Q: What is the target?

A: It is 8-oxo-dGTP diphosphatase from Allobacillus, or possibly one domain of it. The design facing it is an 81-residue minibinder.

Q: These are the starting sequences.

Target: MEMKMKIRQMAVALLYKNGKVLFVQRDEHRTLLPGYLVPVGGHIEPGELNEPAQACVREIYEETGIREEEIDGLRLKYIIYRMKDEEVRVQYMFVGDVLTDRKLVNSDDEELVWLSSNELQNKKVTYACYSAVRHFEELGIQDDEIYLGTMNRLDGELHMSWAMLQDG

Binder: MSAYEKAYEFLKKNYGKEFTEKEIQDIADYIDYLLSGDLVGGNEESAKKRTLAYIAKIYKEEEYSELADFVEELYNEKFNN

The predicted pose of the binder on its target:
Amino acid sequence: MEMKMKIRQMAVALLYKNGKVLFVQRDEHRTLLPGYLVPVGGHIEPGELNEPAQACVREIYEETGIREEEIDGLRLKYIIYRMKDEEVRVQYMFVGDVLTDRKLVNSDDEELVWLSSNELQNKKVTYACYSAVRHFEELGIQDDEIYLGTMNRLDGELHMSWAMLQDG
Amino acid sequence: MSAYEKAYEFLKKNYGKEFTEKEIQDIADYIDYLLSGDLVGGNEESAKKRTLAYIAKIYKEEEYSELADFVEELYNEKFNN
Repeated sequence: MEMKMKIRQMAVALLYKNGKVLFVQRDEHRTLLPGYLVPVGGHIEPGELNEPAQACVREIYEETGIREEEIDGLRLKYIIYRMKDEEVRVQYMFVGDVLTDRKLVNSDDEELVWLSSNELQNKKVTYACYSAVRHFEELGIQDDEIYLGTMNRLDGELHMSWAMLQDG
Repeated sequence: MSAYEKAYEFLKKNYGKEFTEKEIQDIADYIDYLLSGDLVGGNEESAKKRTLAYIAKIYKEEEYSELADFVEELYNEKFNN
């Protein structure tokens, strides 16, 4: 076996306003992603490998036009690991509160929507995103700790195990 | 190669001038999630159903039949092997 364990990394933002999280709906004129909902975020670029916060801020601006100074308390909250297709996949999830009341500018092929956690149960969202939103609202909002998530498929179903990370 | 990586390379090669890098990544992520069943409520049965529905949708988009063929090939590799 070659030592070619690939790591695929993403930075994700759970941006809150009035109890709702901001999502991007890919659809419109391209129609290749019908009804697919993702939180703001994307893949970490080569120059950002040790700077997931930089990647997160870049993605927030690119997708929404929201600048870092318009977000209160933007911070890393979750790091989720999963093994899939012999590849380690990492999601750095940041949480923050949007301060601006201005209407957000949609991109040509994207619609921005605010959804509560209850509205996510019947939507096309990833299990990792859903699991993180639930954990944040039930427990994670109570502290500033970072939580490590390990996501595994057991008996065909995805399960998340959370553990708190503390500075040693 | 992962399903994401296969989809990314196919899209880059065949649609690289039509789609931005972000769009290619988003489409590749979606294809990967469909095949995996990683969406909420996902399991092997639902992954099969959603992927077949997506393949049918792409075929209706006249310009993307080659993409539909590609996704169908991935489906068969994963579920009918």

Where is the site?

A: It spans target strands bearing Arg8, His43, Arg82, Lys84 and Arg153, a hydrophobic loop with Leu32, Leu33 and Pro34, and another loop with Val125 and Thr126. The binder meets it mainly through helix 2 and the following loop, with help from helices 1 and 3. Every structure and binding effect here is inferred by computation, not observed.

Q: The first mutant combines p.Gln25Arg, p.Ser36Tyr and p.Lys57Arg. How does it fare?

A: Computed binding goes up. In helix 2, Arg25 stays against target His43 and adds a salt bridge to Glu45. Binder Tyr36 trades serine's hydrogen bond to target Lys84 for one to Asp85, and lies against both. In helix 3, Arg57 keeps touching target Pro34 and hydrogen-bonds to the backbone of Glu28, Arg30 and Thr31. The credit cannot be divided, and all three swaps enter the best design so far.

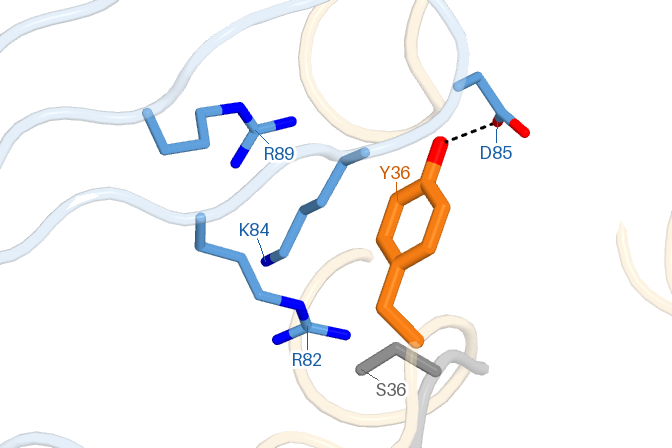
The p.Ser36Tyr swap near target Arg82, Lys84, Asp85 and Arg89, with the old side chain gray, the new one orange and target residues blue. Dashes in these pictures mark polar contacts in a single prediction; the discussion ignores those that don't recur across predictions.

Q: What does p.Glu5Tyr do in helix 1?

A: It ranks worse and is dropped. Glu5 forms salt bridges with target Lys6 and Arg8, though it sits near the like-charged Glu87. Tyrosine rests against Arg8 and Glu87 but has no charge to offer. The salt bridges seem worth more than relief from the repulsion.

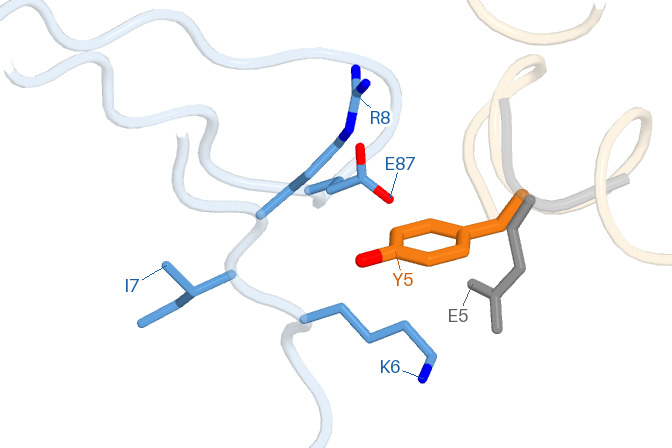
The p.Glu5Tyr swap beside target Lys6, Arg8 and Glu87.

Q: And p.Glu44Leu, in helix 3?

A: Computed binding falls sharply, so Glu44 stays. The glutamate only grazes target Arg153 and Gly156, while leucine settles against Arg153. That local change explains little. Elsewhere, binder Tyr54 loses its hydrogen bond to the backbone of target Leu32, which may contribute.

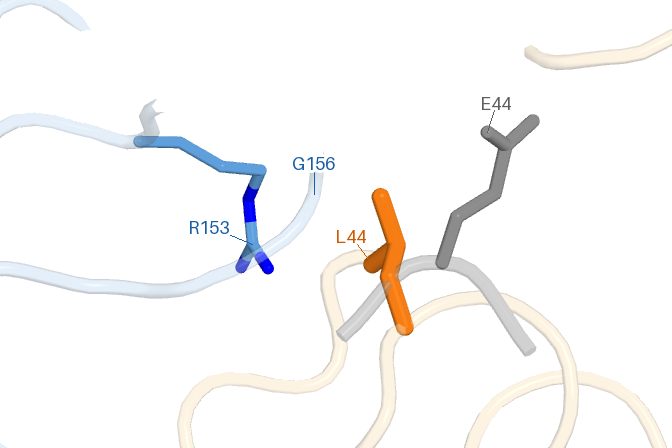
The p.Glu44Leu swap near target Arg153 and Gly156.

Q: What about p.Gly37Ser, just after helix 2?

A: This mutant is far less likely to bind, by the model, and is discarded. Gly37 hydrogen-bonds through its backbone to target Arg153, but the serine version has no reliable placement on the target. Serine has the same backbone groups, so the loop may need glycine's flexibility or small size.

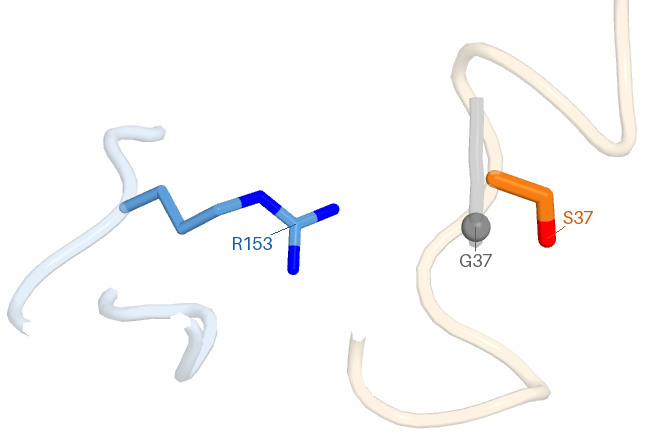
The p.Gly37Ser swap beside target Arg153.

Q: Back in helix 1, how does p.Tyr4Glu compare?

A: It ranks far worse, and Tyr4 is kept. The ring lies against target Arg8 and His43. Glutamate gains a salt bridge to Arg8 but leaves His43, and binder Arg25 loses its pairing with target Glu45. An extra charge apparently cannot replace that broad aromatic surface.

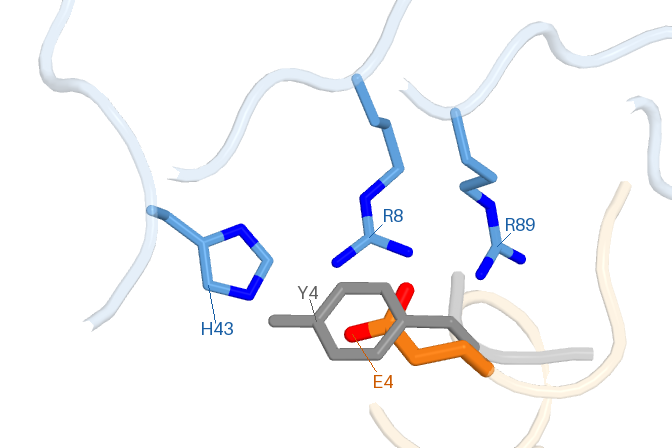
The p.Tyr4Glu swap among target Arg8, His43 and Arg89.

Q: Suppose p.Tyr4Phe, p.Tyr30Leu and p.Asp32Phe come together?

A: Computed binding drops steeply, and none is retained. Beforehand, Tyr4 touches target Arg8 and His43, Tyr30 meets target Pro34 and Tyr36, and Asp32 forms salt bridges with target Lys84 and Arg89. The mutant has no dependable bound structure. Putting a hydrophobic ring between positive charges could be costly, but no swap is isolated.

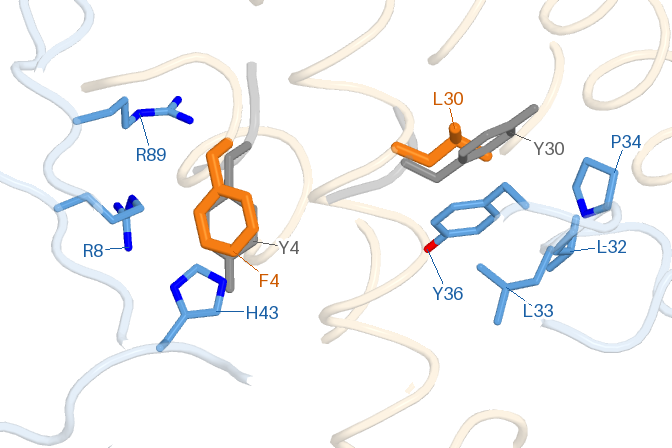
The p.Tyr30Leu and p.Tyr4Phe swaps, laid onto the earlier design's pose, near target Arg8, Pro34, Tyr36 and His43.

Q: How about p.Gly37Ser, p.Leu39Val and p.Gly42Tyr, all in one loop?

A: By the model, binding becomes much less likely, and the set is rejected. In the best design so far, Gly37 bonds to target Arg153, Leu39 rests on Val125 and Thr126, and Gly42 skims Arg153 and residues 156 to 158. The mutant cannot be placed with confidence. Since p.Gly37Ser does that alone, little can be learned about its companions.

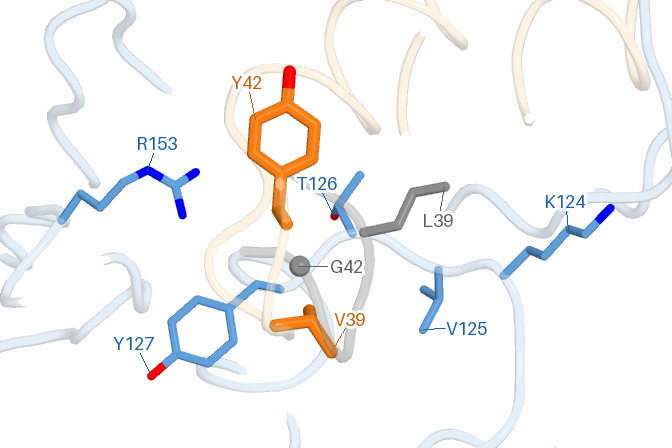
The p.Leu39Val and p.Gly42Tyr swaps, laid onto the earlier design's pose, near target Val125, Thr126 and Arg153.

Q: What follows from p.Asp38Ser, p.Asn43Lys and p.Arg57Ser?

A: The mutant ranks much worse and is set aside. Asp38 pairs with target Arg82 and Lys84, Asn43 hydrogen-bonds to Glu157, and Arg57 holds the backbone of the loop around Thr31. No trustworthy pose remains. Serine lacks both aspartate's charge and arginine's reach, though the blame cannot be assigned to one swap.

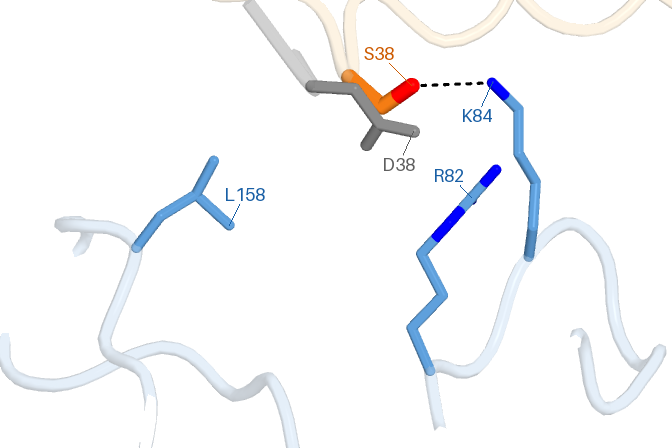
The p.Asp38Ser swap near target Arg82, Lys84 and Leu158.

Q: What happens with p.Tyr54Phe in helix 3?

A: Computed binding goes down a long way, so the tyrosine stays. Tyr54 hydrogen-bonds to the backbone of target Leu32 and nestles against Leu32 and Pro34. Phenylalanine, lacking the hydroxyl, only brushes Leu32. The hydrogen bond probably anchors the ring on this loop.

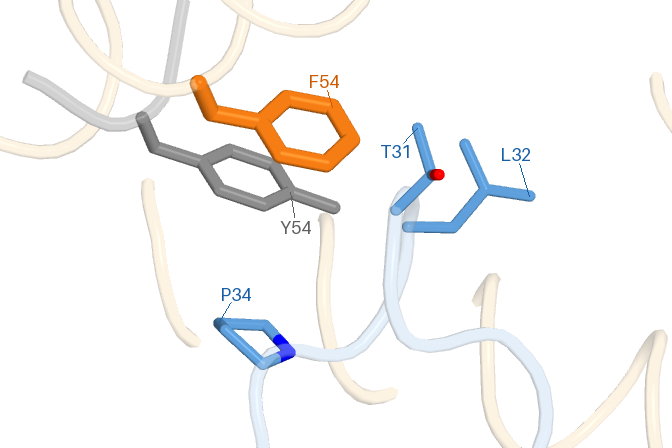
The p.Tyr54Phe swap beside target Thr31, Leu32 and Pro34.

Q: And p.Arg25Gln and p.Tyr36Ser together with p.Glu61Lys?

A: That combination ranks far worse and is not kept. It replaces the arginine paired with target Glu45 and the tyrosine bonded to Asp85, and reverses the charge of a loop residue touching Thr31. The bound arrangement becomes uncertain. The starting design has a pose with Gln25 and Ser36, which casts suspicion on Lys61 without proving it responsible.

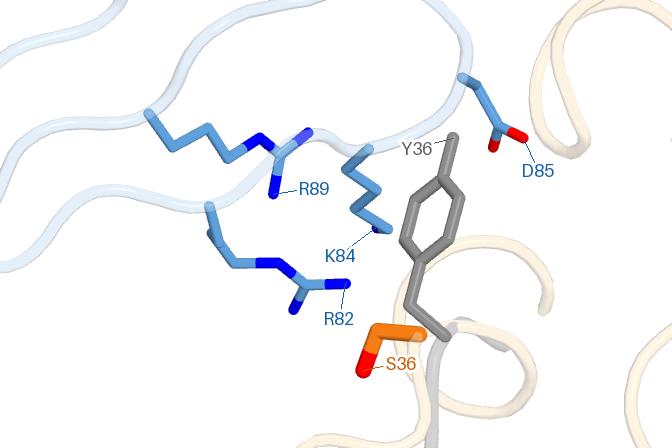
The p.Tyr36Ser swap near target Arg82, Lys84, Asp85 and Arg89.

Q: What does p.Ile58Leu do in helix 3?

A: The mutant is more likely to bind, by the model, and becomes the best design so far. Ile58 sits against target Leu32, whereas leucine hardly reaches it, so the contacts do not explain the gain. Leucine generally suits helices better than isoleucine and may help the binder hold its shape.

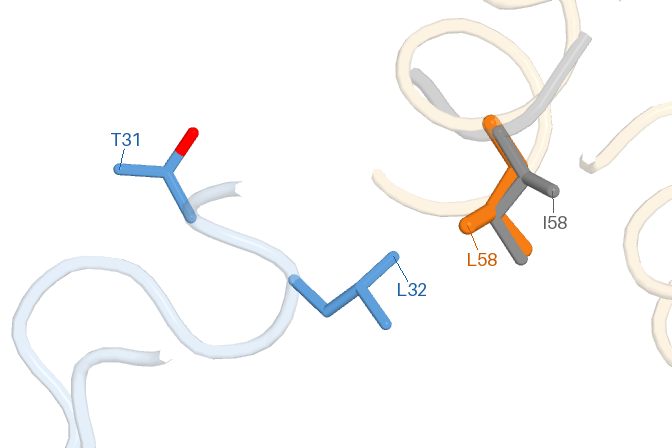
The p.Ile58Leu swap near target Thr31 and Leu32.

Q: How does p.Tyr30Lys fare in helix 2?

A: Computed binding plunges, and Tyr30 remains. Its ring lies against target Leu33 and Tyr36, while the lysine mutant has no convincing pose. This patch seems to favor a broad ring over a flexible, charged chain, which also fits the earlier mutant containing Leu30.

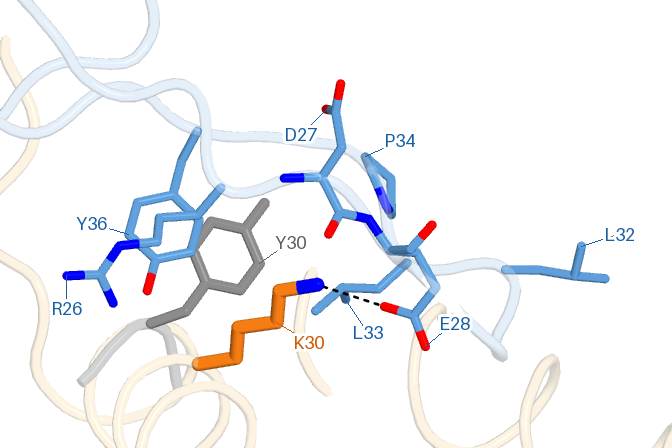
The p.Tyr30Lys swap near target Leu32, Leu33, Pro34 and Tyr36.

Q: One helical turn along, what about p.Tyr33His?

A: It ranks better and joins the best design so far. Histidine keeps tyrosine's contacts with target Tyr36 and Thr126 and adds a hydrogen bond to that Tyr36. Binder Leu39 also reaches target Lys124, although binder Asp29 loses its bond to His43. The smaller ring plausibly puts a polar atom in the right place while preserving the fit.

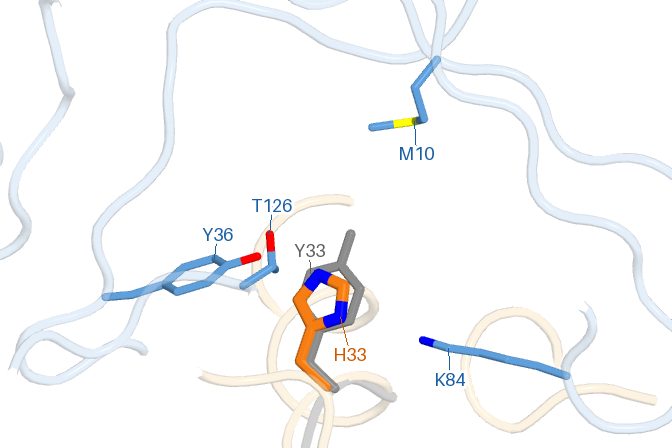
The p.Tyr33His swap among target Met10, Tyr36, Lys84 and Thr126.

Q: What comes of p.Arg25Ala, p.Gly42Pro and p.Leu67Ala?

A: Computed binding goes down, and all three are dropped. Ala25 gives up arginine's contacts with target His43 and Glu45. Pro42 meets target Asn122 and Lys123 in place of glycine's backbone bond to Arg153. Position 67, in helix 4, only skims target Leu32 either way. Binder His33 also loses its hydrogen bond, so several losses may share the cost.

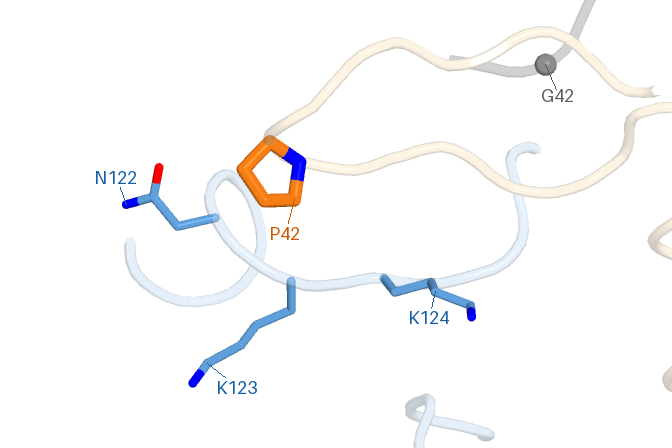
The p.Gly42Pro swap, with the old binder laid onto the new pose, near target Asn122, Lys123 and Lys124.

Q: And p.His33Glu, p.Leu39Arg and p.Leu58Val?

A: By the model, this mutant is less likely to bind, so it is left behind. Glu33 loses histidine's hold on target Tyr36 and scarcely meets Thr126. Arg39 keeps target Lys124 and Val125 but loses Thr126, while Val58 makes fuller contact with target Leu32 than leucine does. Losing the ring at 33 is a plausible cause, though the swaps cannot be separated.

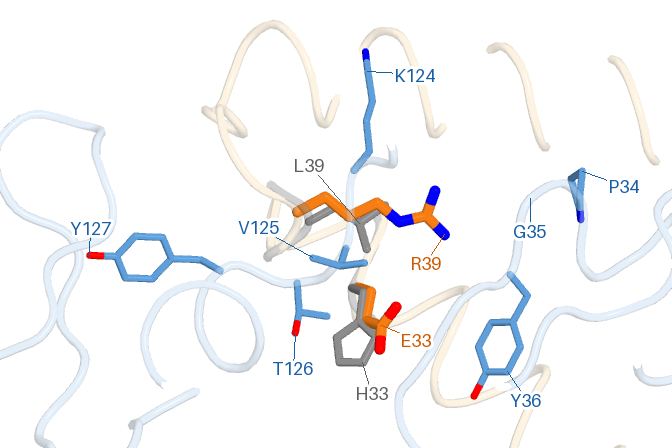
The p.Leu39Arg and p.His33Glu swaps near target Tyr36, Lys124, Val125 and Thr126.

Q: What is the effect of p.Tyr36Lys on the binder?

A: It ranks far worse, and the tyrosine is retained. Lysine keeps the contact with target Lys84 and the backbone bond to Arg153, and turns the hydrogen bond to Asp85 into a salt bridge. However, it brings positive charge near target Arg82, Lys84 and Arg89. That, along with losing the ring, may outweigh the new pairing.

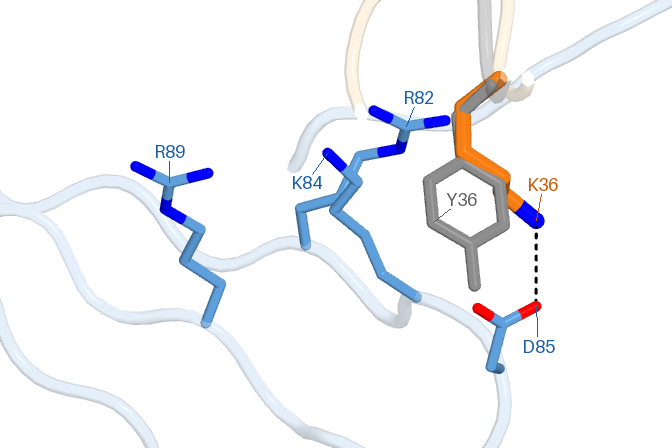
The p.Tyr36Lys swap among target Arg82, Lys84, Asp85 and Arg89.

Q: How do p.Lys6Leu, p.Val40Pro and p.Tyr54Phe do together?

A: Computed binding falls heavily, and none carries forward. Binder position 6 has no lasting target contact either way. Val40 fits against target Gln121, Val125 and Tyr130 and bonds backbone to backbone with Val125. Proline has no amide hydrogen to donate and only grazes Lys123 and Val125. Phe54 touches target Leu32 without the hydrogen bond. Because p.Tyr54Phe is very costly alone, proline's share is unclear.

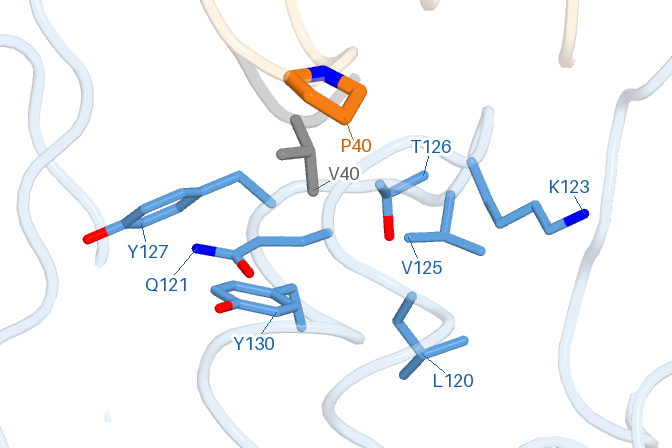
The p.Val40Pro swap near target Gln121, Lys123, Val125 and Tyr130.

Q: Which design is best overall?

A: The one carrying p.Gln25Arg, p.Tyr33His, p.Ser36Tyr, p.Lys57Arg and p.Ile58Leu. It ranks far better than the start, and its predicted interface is confident.

Final binder: MSAYEKAYEFLKKNYGKEFTEKEIRDIADYIDHLLYGDLVGGNEESAKKRTLAYIARLYKEEEYSELADFVEELYNEKFNN

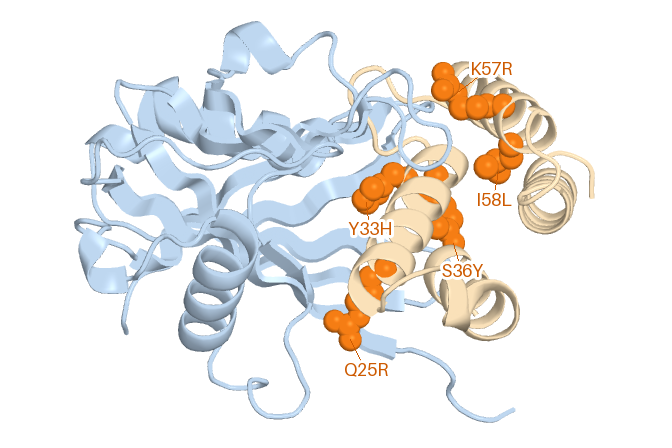
The whole final complex, with the target pale blue, the binder pale orange and side chains that differ from the start as orange spheres.

Q: What does this target want from a binder?

A: The predictions favor rings at the main contact points: Tyr4 against target Arg8 and His43, Tyr30 on the hydrophobic loop, His33 bonded to target Tyr36, and binder Tyr36 beside target Lys84 and Asp85. Tyr54 should keep its hydroxyl for the target's Leu32 backbone, with leucine nearby at 58.

They also favor acidic residues facing the target's positive strands: Glu5 by Lys6, Asp29 by Arg8, Asp32 by Lys84 and Arg89, and Asp38 by Arg82 and Lys84. Arg25 reaches target Glu45, and Arg57 holds the backbone at target Arg30. The binder's loop does best with Gly37, followed by hydrophobic Leu39 and Val40 against target Val125. Of these, only positions 5 and 37 are varied alone, so the rest is less certain.

The predictions argue against charged replacements for the rings at 4, 30 and 36, serine at 37, leucine at 44 and phenylalanine at 54. A new salt bridge does not seem to repay the loss of a well-placed ring.